# A helical minibinder for a DUF1801 domain

A loop tyrosine, offering both an aromatic ring to pack against and backbone groups to hydrogen-bond with, marks the site studied here. It belongs to the target, a DUF1801 domain-containing protein from Planctomycetia. The binder has 94 residues and meets it with two helices. All structures and binding outcomes here come from computation, not measurement.

Target sequence: MPTHKFLLLPENEGDYAAYAQHVSDPRALKVSDDLIRYMLDTLNWIPSINPANQAAWNGYGLNYYGPTVINKTGAPKAARIFLMWGSLFQEGPDKIELTGSYQWLEGAPESSGQYEKITMPRESIAKTILDLAELAEGAISGEFYLLHVGI

Starting binder: MSLLEAIARQLAGLVGHHARQKTRVYLEMFGADLPAQIKAFLTEKGYEQADYQVERFKRRYGLSDKDVEEFKELMHALVDYLIEKEIEEYRRAQ

Here is the predicted structure of the unmutated complex.
């Protein structure tokens, strides 16, 4: 399962070049791509920085294949969004089933397509997302920033 | 087109898109002279994505162990090729 990775790093007055040393950091919180994709539209509301190419970045959301920085500007909204998702999932059954993307083999009959189903224990989903909210809270003061490394 | 050919095309599309996009991101940061550890990281992530997609298609279409092994080998080779191709194309565009 491809994962997005999140960790806190010390803020360095807007210099984010050190992120490159952490693209494979084993301390990172791993969040499944299935969960990130399920929440993705709401994550596009979070102010963010692409440290690999700030000039071309639109200022919001996750860099899906690369690094993203969420500093004190975006951290409050990130923390609230992740907390709301974690709380919402806590209302689910013991096993949560989510509807993923429509999957269709190119060149096959149109009737052969179907939606992916993502099944996970409520405890696992809620813990993962609430832990992510806690990381985002750590970036609110501006002493740290939240680094995301995409899939 | 046979089922295996359709699967191979879709695997190559998914794996290839990931490898190209991820490599382009790090070329923007480092230029064409990528640090060795970044190039190794790109290869590792490309292989992980390839293996994941092949296993996903095994579950959905009931692929044999032999087909899975062959697809993984082909997709790993595709990852290696695309990383080098993206580096070369970036260098020519400079």
């Amino acid at each position: 399962m491809p994962t997005h990775k999140f960790l806190l790093l010390p803020e360095n007055e807007g210099d984010y070049a050190a992120y490159a040393q952490h693209v494979s950091d084993p301390r990172a919180l791993k969040v499944s791509d299935d969960l990130i994709r399920y929440m993705l539209d709401t994550l596009n509301w979070i102010p963010s920085i692409n440290p690999a190419n700030q000039a071309a970045w639109n200022g919001y959301g996750l860099n899906y294949y690369g690094p993203t920085v969420i500093n004190k500007t975006g951290a409050p909204k990130a923390a609230r969004i992740f907390l709301m998702w974690g709380s919402l999932f806590q209302e689910g059954p013991d096993k949560i089933e989510l509807t993923g993307s429509y999957q269709w083999l190119e060149g096959a009959p149109e009737s052969s397509g179907q939606y992916e189903k993502i099944t996970m224990p409520r405890e696992s989903i809620a813990k993962t997302i609430l832990d992510l909210a806690e990381l985002a809270e750590g970036a609110i003061s501006g002493e740290f920033y939240l680094l995301h490394v995409g899939i | 087109m046979s089922l295996l050919e359709a699967i191979a095309r879709q695997l190559a599309g998914l794996v290839g898109h990931h490898a190209r996009q991820k490599t382009r991101v790090y070329l923007e940061m480092f230029g064409a002279d990528l640090p060795a550890q970044i190039k190794a990281f790109l290869t590792e992530k490309g292989y992980e994505q390839a293996d994941y997609q092949v296993e996903r298609f095994k579950r959905r279409y009931g692929l044999s162990d032999k087909d899975v092994e062959e697809f993984k080998e082909l997709m790993h080779a595709l990852v290696d090729y695309l990383i080098e191709k993206e580096i070369e194309e970036y260098r020519r565009a400079q």

That tyrosine is target Tyr65, which lies against helix 1 of the binder. The same helix reaches target Leu105 near its start and target Tyr19 and Ala20 near its end. Helix 2 meets the target's N-terminus, Val23 and the strands carrying Gln103 and Glu116. Each design mutates the best design so far and is compared with it. Below, target residues are labelled as such, and all others are the binder's.

## The target's Val23 patch and N-terminus

According to the prediction, changing Glu28 to Ala and Phe41 to Leu improves binding over the starting design. Position 28 only grazes target Ala52 either way. Leu41 packs against target Val23 as Phe did, while Ile38 joins it there and Tyr26 shifts from that valine to target Pro67. The smaller leucine may let the helices settle more closely, although neither mutation is isolated. Both are carried forward.

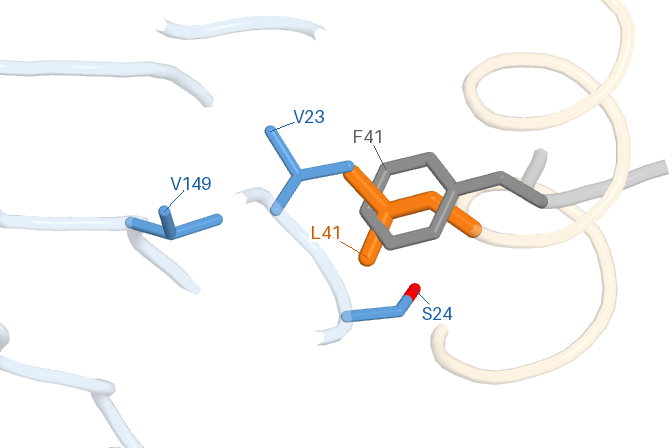
Phe41 to Leu beside target Val23, Ser24 and Val149, with the old side chain gray, the new one orange and target residues blue. In every panel, a dashed line is a polar contact in that particular model; some don't hold up in repeat predictions, and the text doesn't count them.

The expected effect of Gln21 to Ser with Tyr26 to Val is to weaken binding greatly. Ser21 still touches target Tyr65, but Val26 loses the tyrosine's packing on target Tyr19, Gly66 and Pro67. Met29, Phe30 and Ile38 also lose contacts. Valine is probably too short to replace the ring, though the serine may share the cost.

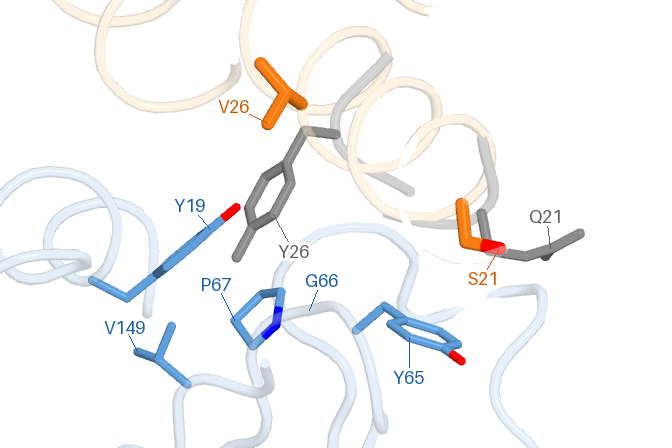
Tyr26 to Val and Gln21 to Ser near target Tyr19, Tyr65, Gly66 and Pro67.

If tested, Glu48 to Arg should come out behind the best design so far. Glu48 packs on target Met1 and Pro2 and hydrogen-bonds to the backbone of target Thr3, whereas arginine makes no lasting contact. A carboxylate can accept a hydrogen bond from a backbone amide and arginine cannot, which plausibly explains the loss.

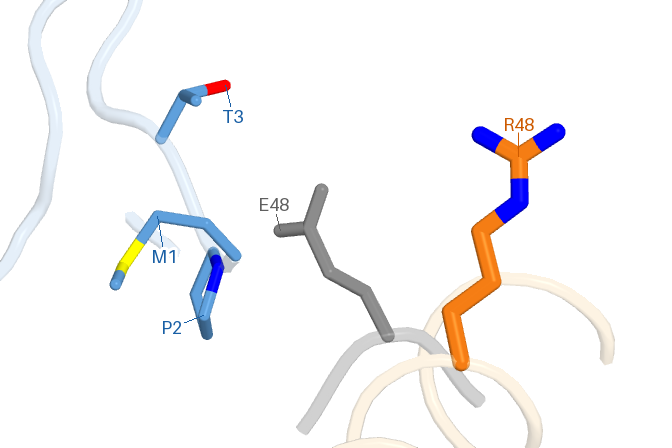
Glu48 to Arg beside target Met1, Pro2 and Thr3.

Swapping Ala19 to Val and Ile38 to Val is predicted to leave a weaker binder. Position 19 has no steady target contact in either form. Val38, one carbon smaller than isoleucine, no longer reaches target Val23, and Phe30 slips off target Ala20. The shortened side chain is the more visible cause, but valine's poor helix propensity could matter at either position.

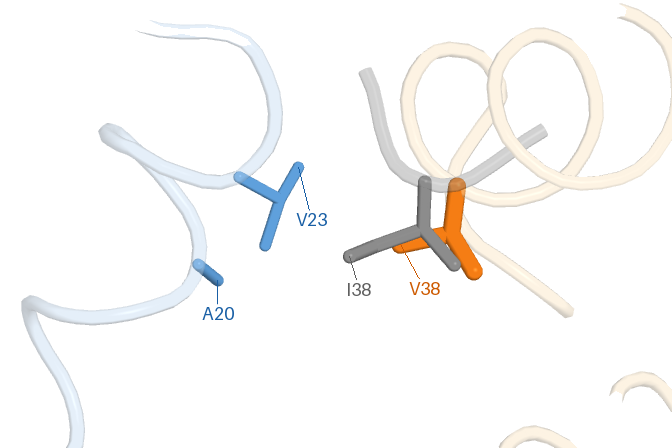
Ile38 to Val near target Ala20 and Val23.

## The rim at target Tyr65 and Leu105

In the prediction, the His17 to Asn variant binds about as well as the best design so far. The histidine only brushes target Tyr65, and asparagine makes no steady contact, so there seems little to lose. Gln10 gains a hydrogen bond to the backbone of target Glu106 without evident benefit. The mutation is not kept.

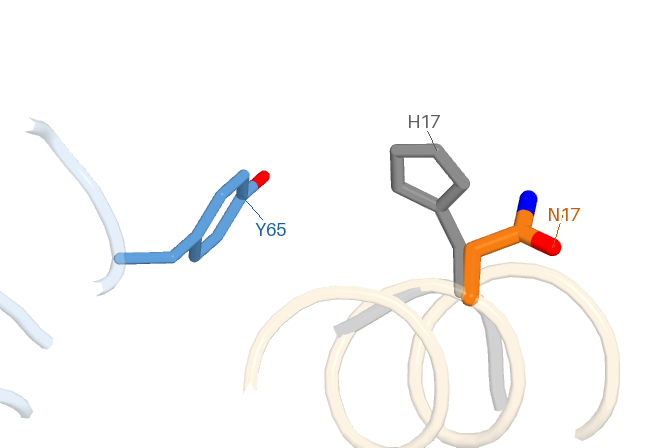
His17 to Asn beside target Tyr65.

Together, Ala6 to Arg and Arg60 to Tyr leave predicted binding essentially as it is. Position 6 loses its packing on target Leu105. Arg60 hydrogen-bonds to the backbone of target Ser112 and packs on target Gln114; tyrosine instead bonds to the backbone of target Gln103 and packs on target Leu105 and Ser112. Gains and losses may cancel, and neither mutation is kept.

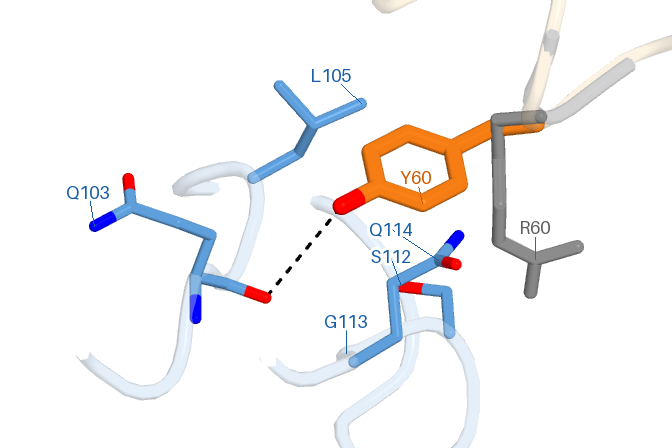
Arg60 to Tyr among target Gln103, Leu105, Ser112 and Gln114, with the old binder laid onto the new pose.

## From the target's N-terminus to its Leu105 loop

A design with Ala6 to Glu and Tyr52 to Gln should fall far behind the best design so far. The complex cannot be modelled with confidence, so only the old contacts offer clues. Ala6 packs on target Leu105, while Tyr52 packs on target Met1 and Pro2 and hydrogen-bonds to target Asp34. Because position 6 tolerates arginine in the preceding design, suspicion falls on the lost ring, although a negative charge at position 6 could also hurt.

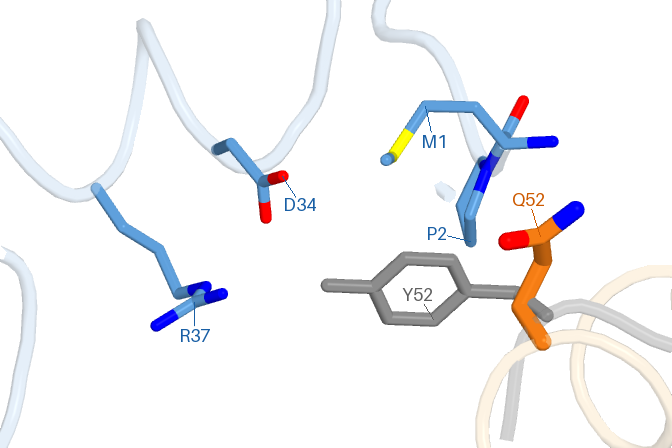
Tyr52 to Gln near target Met1, Pro2, Asp34 and Arg37.

Introducing Met29 to Tyr and Tyr52 to Met is expected to give a much weaker binder. Tyr29 retains methionine's packing on target Tyr19 and Ala52. Met52 keeps target Pro2 but loses both target Met1 and the hydrogen bond to target Asp34. Both replacements of Tyr52 thus accompany large losses, suggesting that its ring and hydroxyl matter, though neither is tested alone.

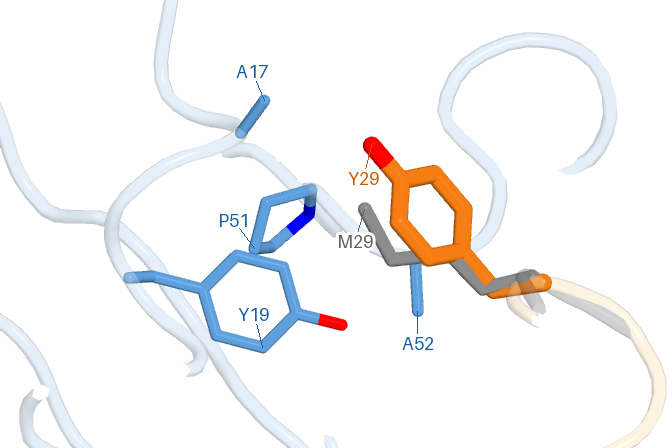
Met29 to Tyr near target Ala17, Tyr19, Pro51 and Ala52.

According to the prediction, Leu41 to Phe with Glu48 to Met binds less well than the best design so far. Phe41 still packs on target Val23, but Ile38 leaves it and Tyr26 returns to it from target Pro67, undoing the earlier rearrangement. Met48, like arginine, fails to hold the target's N-terminus. Either mutation could account for the decline.

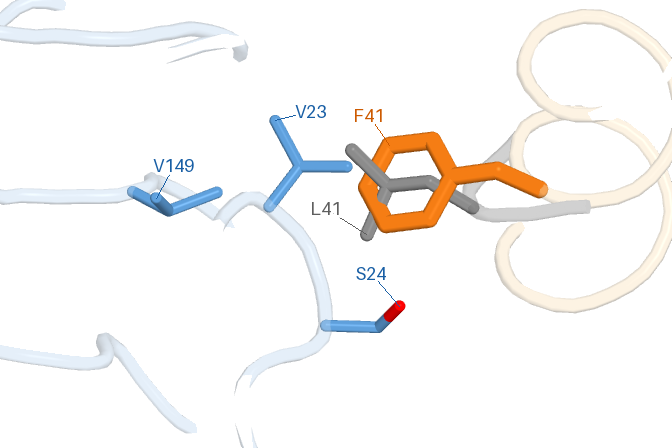
Leu41 to Phe beside target Val23, Ser24 and Val149.

Gln10 to Pro with Gln37 to Leu sharply weakens computed binding, and no reliable arrangement of the complex emerges. Gln10 normally packs on target Leu105, whereas Gln37 only skims target Ala20, Gln21 and Val23. Proline lacks the amide hydrogen that a helix needs, so distortion of helix 1 is the likeliest explanation.

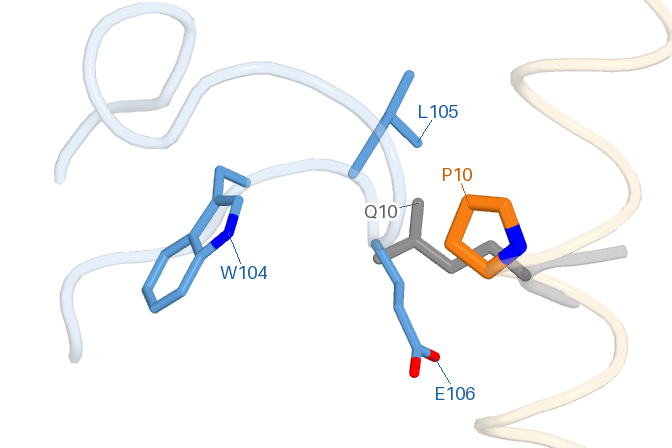
Gln10 to Pro beside target Trp104, Leu105 and Glu106.

## Helix 1 from target Tyr65 to Ala20

If His18 to Phe and Gln21 to Met are tested together, they should come out ahead of the best design so far. Phe18 keeps the packing on target Tyr65 and Ile151 but gives up histidine's hydrogen bond to the latter's backbone. Met21 lies on target Tyr65 as glutamine did. Nearby, Val25 gains target Gly66 and Met29 gains target Val23, while Tyr26 and Ile38 lose contacts. Less polar side chains may suit the tyrosine ring better, and both mutations are carried forward.

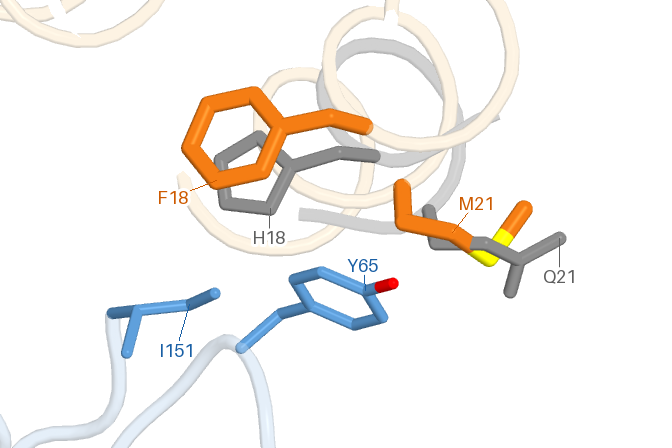
His18 to Phe and Gln21 to Met against target Tyr65 and Ile151.

Swapping Ala8 to Glu and Phe18 to His is predicted to leave an about equally good binder. Position 8 makes no steady contact before or after. His18 packs like phenylalanine and restores the hydrogen bond to target Ile151. Either ring appears to serve, hinting that Met21 supplies much of the preceding gain, unless Glu8 masks a loss. Ala8 and Phe18 stay.

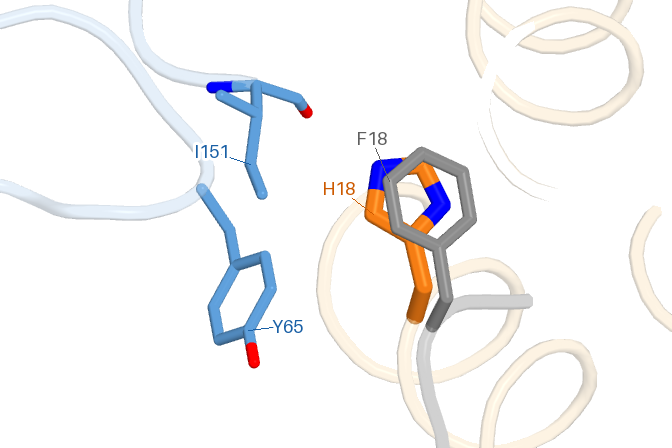
Phe18 to His against target Tyr65 and Ile151.

The variant combining Phe18 to His and Val25 to Thr is modelled to bind worse than the best design so far. His18 again packs and hydrogen-bonds. Val25 packs on target Tyr65 and Gly66, but threonine only grazes these and target Pro67. Since histidine was just tolerated, threonine is the likelier cause: it puts a hydroxyl where a methyl group suited a nonpolar contact.

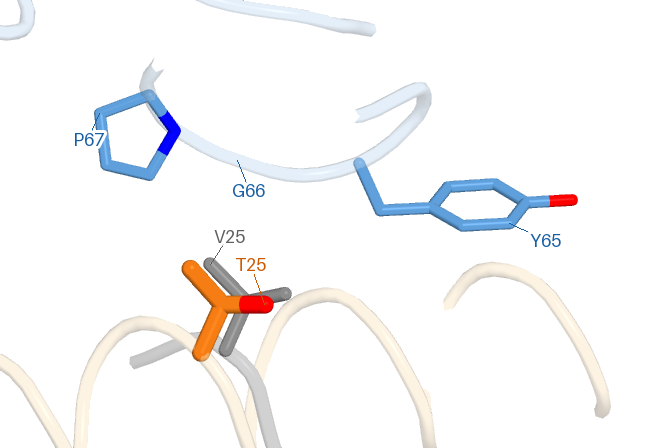
Val25 to Thr beside target Tyr65, Gly66 and Pro67.

On its own, Val25 to Ala strengthens predicted binding and is carried forward. Alanine keeps target Tyr65 but loses target Gly66. Phe30 gains target Val23, while Ala6 loses target Leu105 and Arg60 its hydrogen bond to target Gln103. These contacts do not clearly explain the gain. Alanine favors a helix more than valine or threonine does, and its size may allow a closer approach.

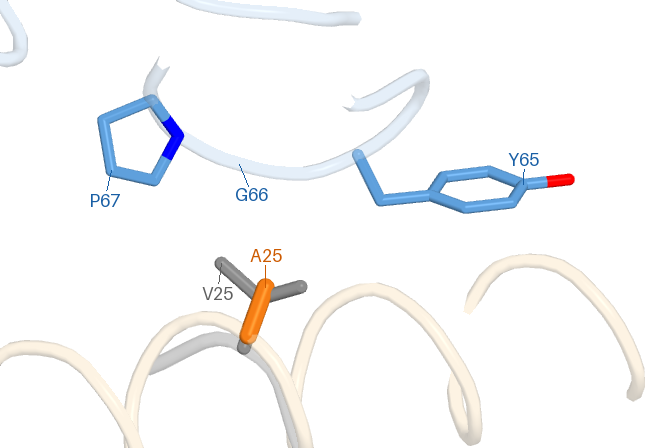
Val25 to Ala beside target Tyr65, Gly66 and Pro67.

A design with Phe30 to Arg and Phe57 to His is expected to trail the best design so far. Phe30 packs on target Ala20 and Val23, whereas arginine finds no steady partner, and Met29 also loses target Val23 and Pro67. Position 57 gives up only a glancing contact with target Leu105. A charged side chain probably suits the nonpolar patch poorly, although the two mutations are not separated.

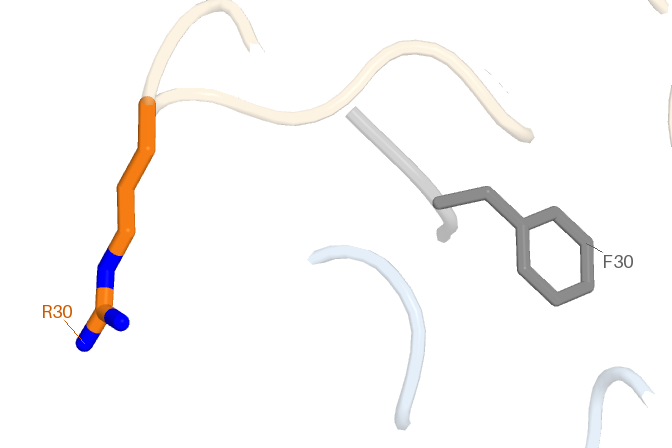
Phe30 to Arg, with the old binder laid onto the new pose and no target residue close enough to be drawn.

## What the target asks of a binder

The best design overall carries His18 to Phe, Gln21 to Met, Val25 to Ala, Glu28 to Ala and Phe41 to Leu. It is predicted to bind far better than the starting design, with a confidently modelled interface.

Final binder: MSLLEAIARQLAGLVGHFARMKTRAYLAMFGADLPAQIKALLTEKGYEQADYQVERFKRRYGLSDKDVEEFKELMHALVDYLIEKEIEEYRRAQ

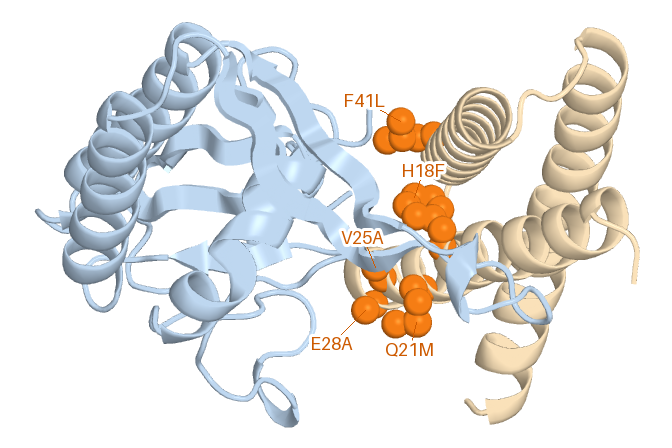
The whole final complex, with the target pale blue, the binder pale orange and side chains that differ from the start as orange spheres.

The predictions favor a largely nonpolar face against target Tyr65: a ring at position 18, methionine at 21 and a small alanine at 25. Lys22, never mutated, adds hydrogen bonds to the backbones of target Tyr65, Gly150 and Ile151. Around target Tyr19, Ala20, Val23 and Ser24, they favor the hydrophobic Met29, Phe30 and Leu41. Tyr26 and Ile38 seem worth retaining, although their contacts vary between designs.

At the target's N-terminus, the preferred residues are Tyr52 and Glu48, though the glutamate is not a steady contact in the final model. Ile7, Gln10 and Tyr61 cover target Leu105, and the untested Arg56 hydrogen-bonds to target Gln103 and forms a salt bridge with target Glu116. Positions 8, 17 and 60 appear more tolerant.

The predictions argue against arginine at 48 and, less directly because the mutations came in pairs, against proline within helix 1, polar or charged side chains at 25 and 30, shortening 26 or 38, and removing the ring at 52.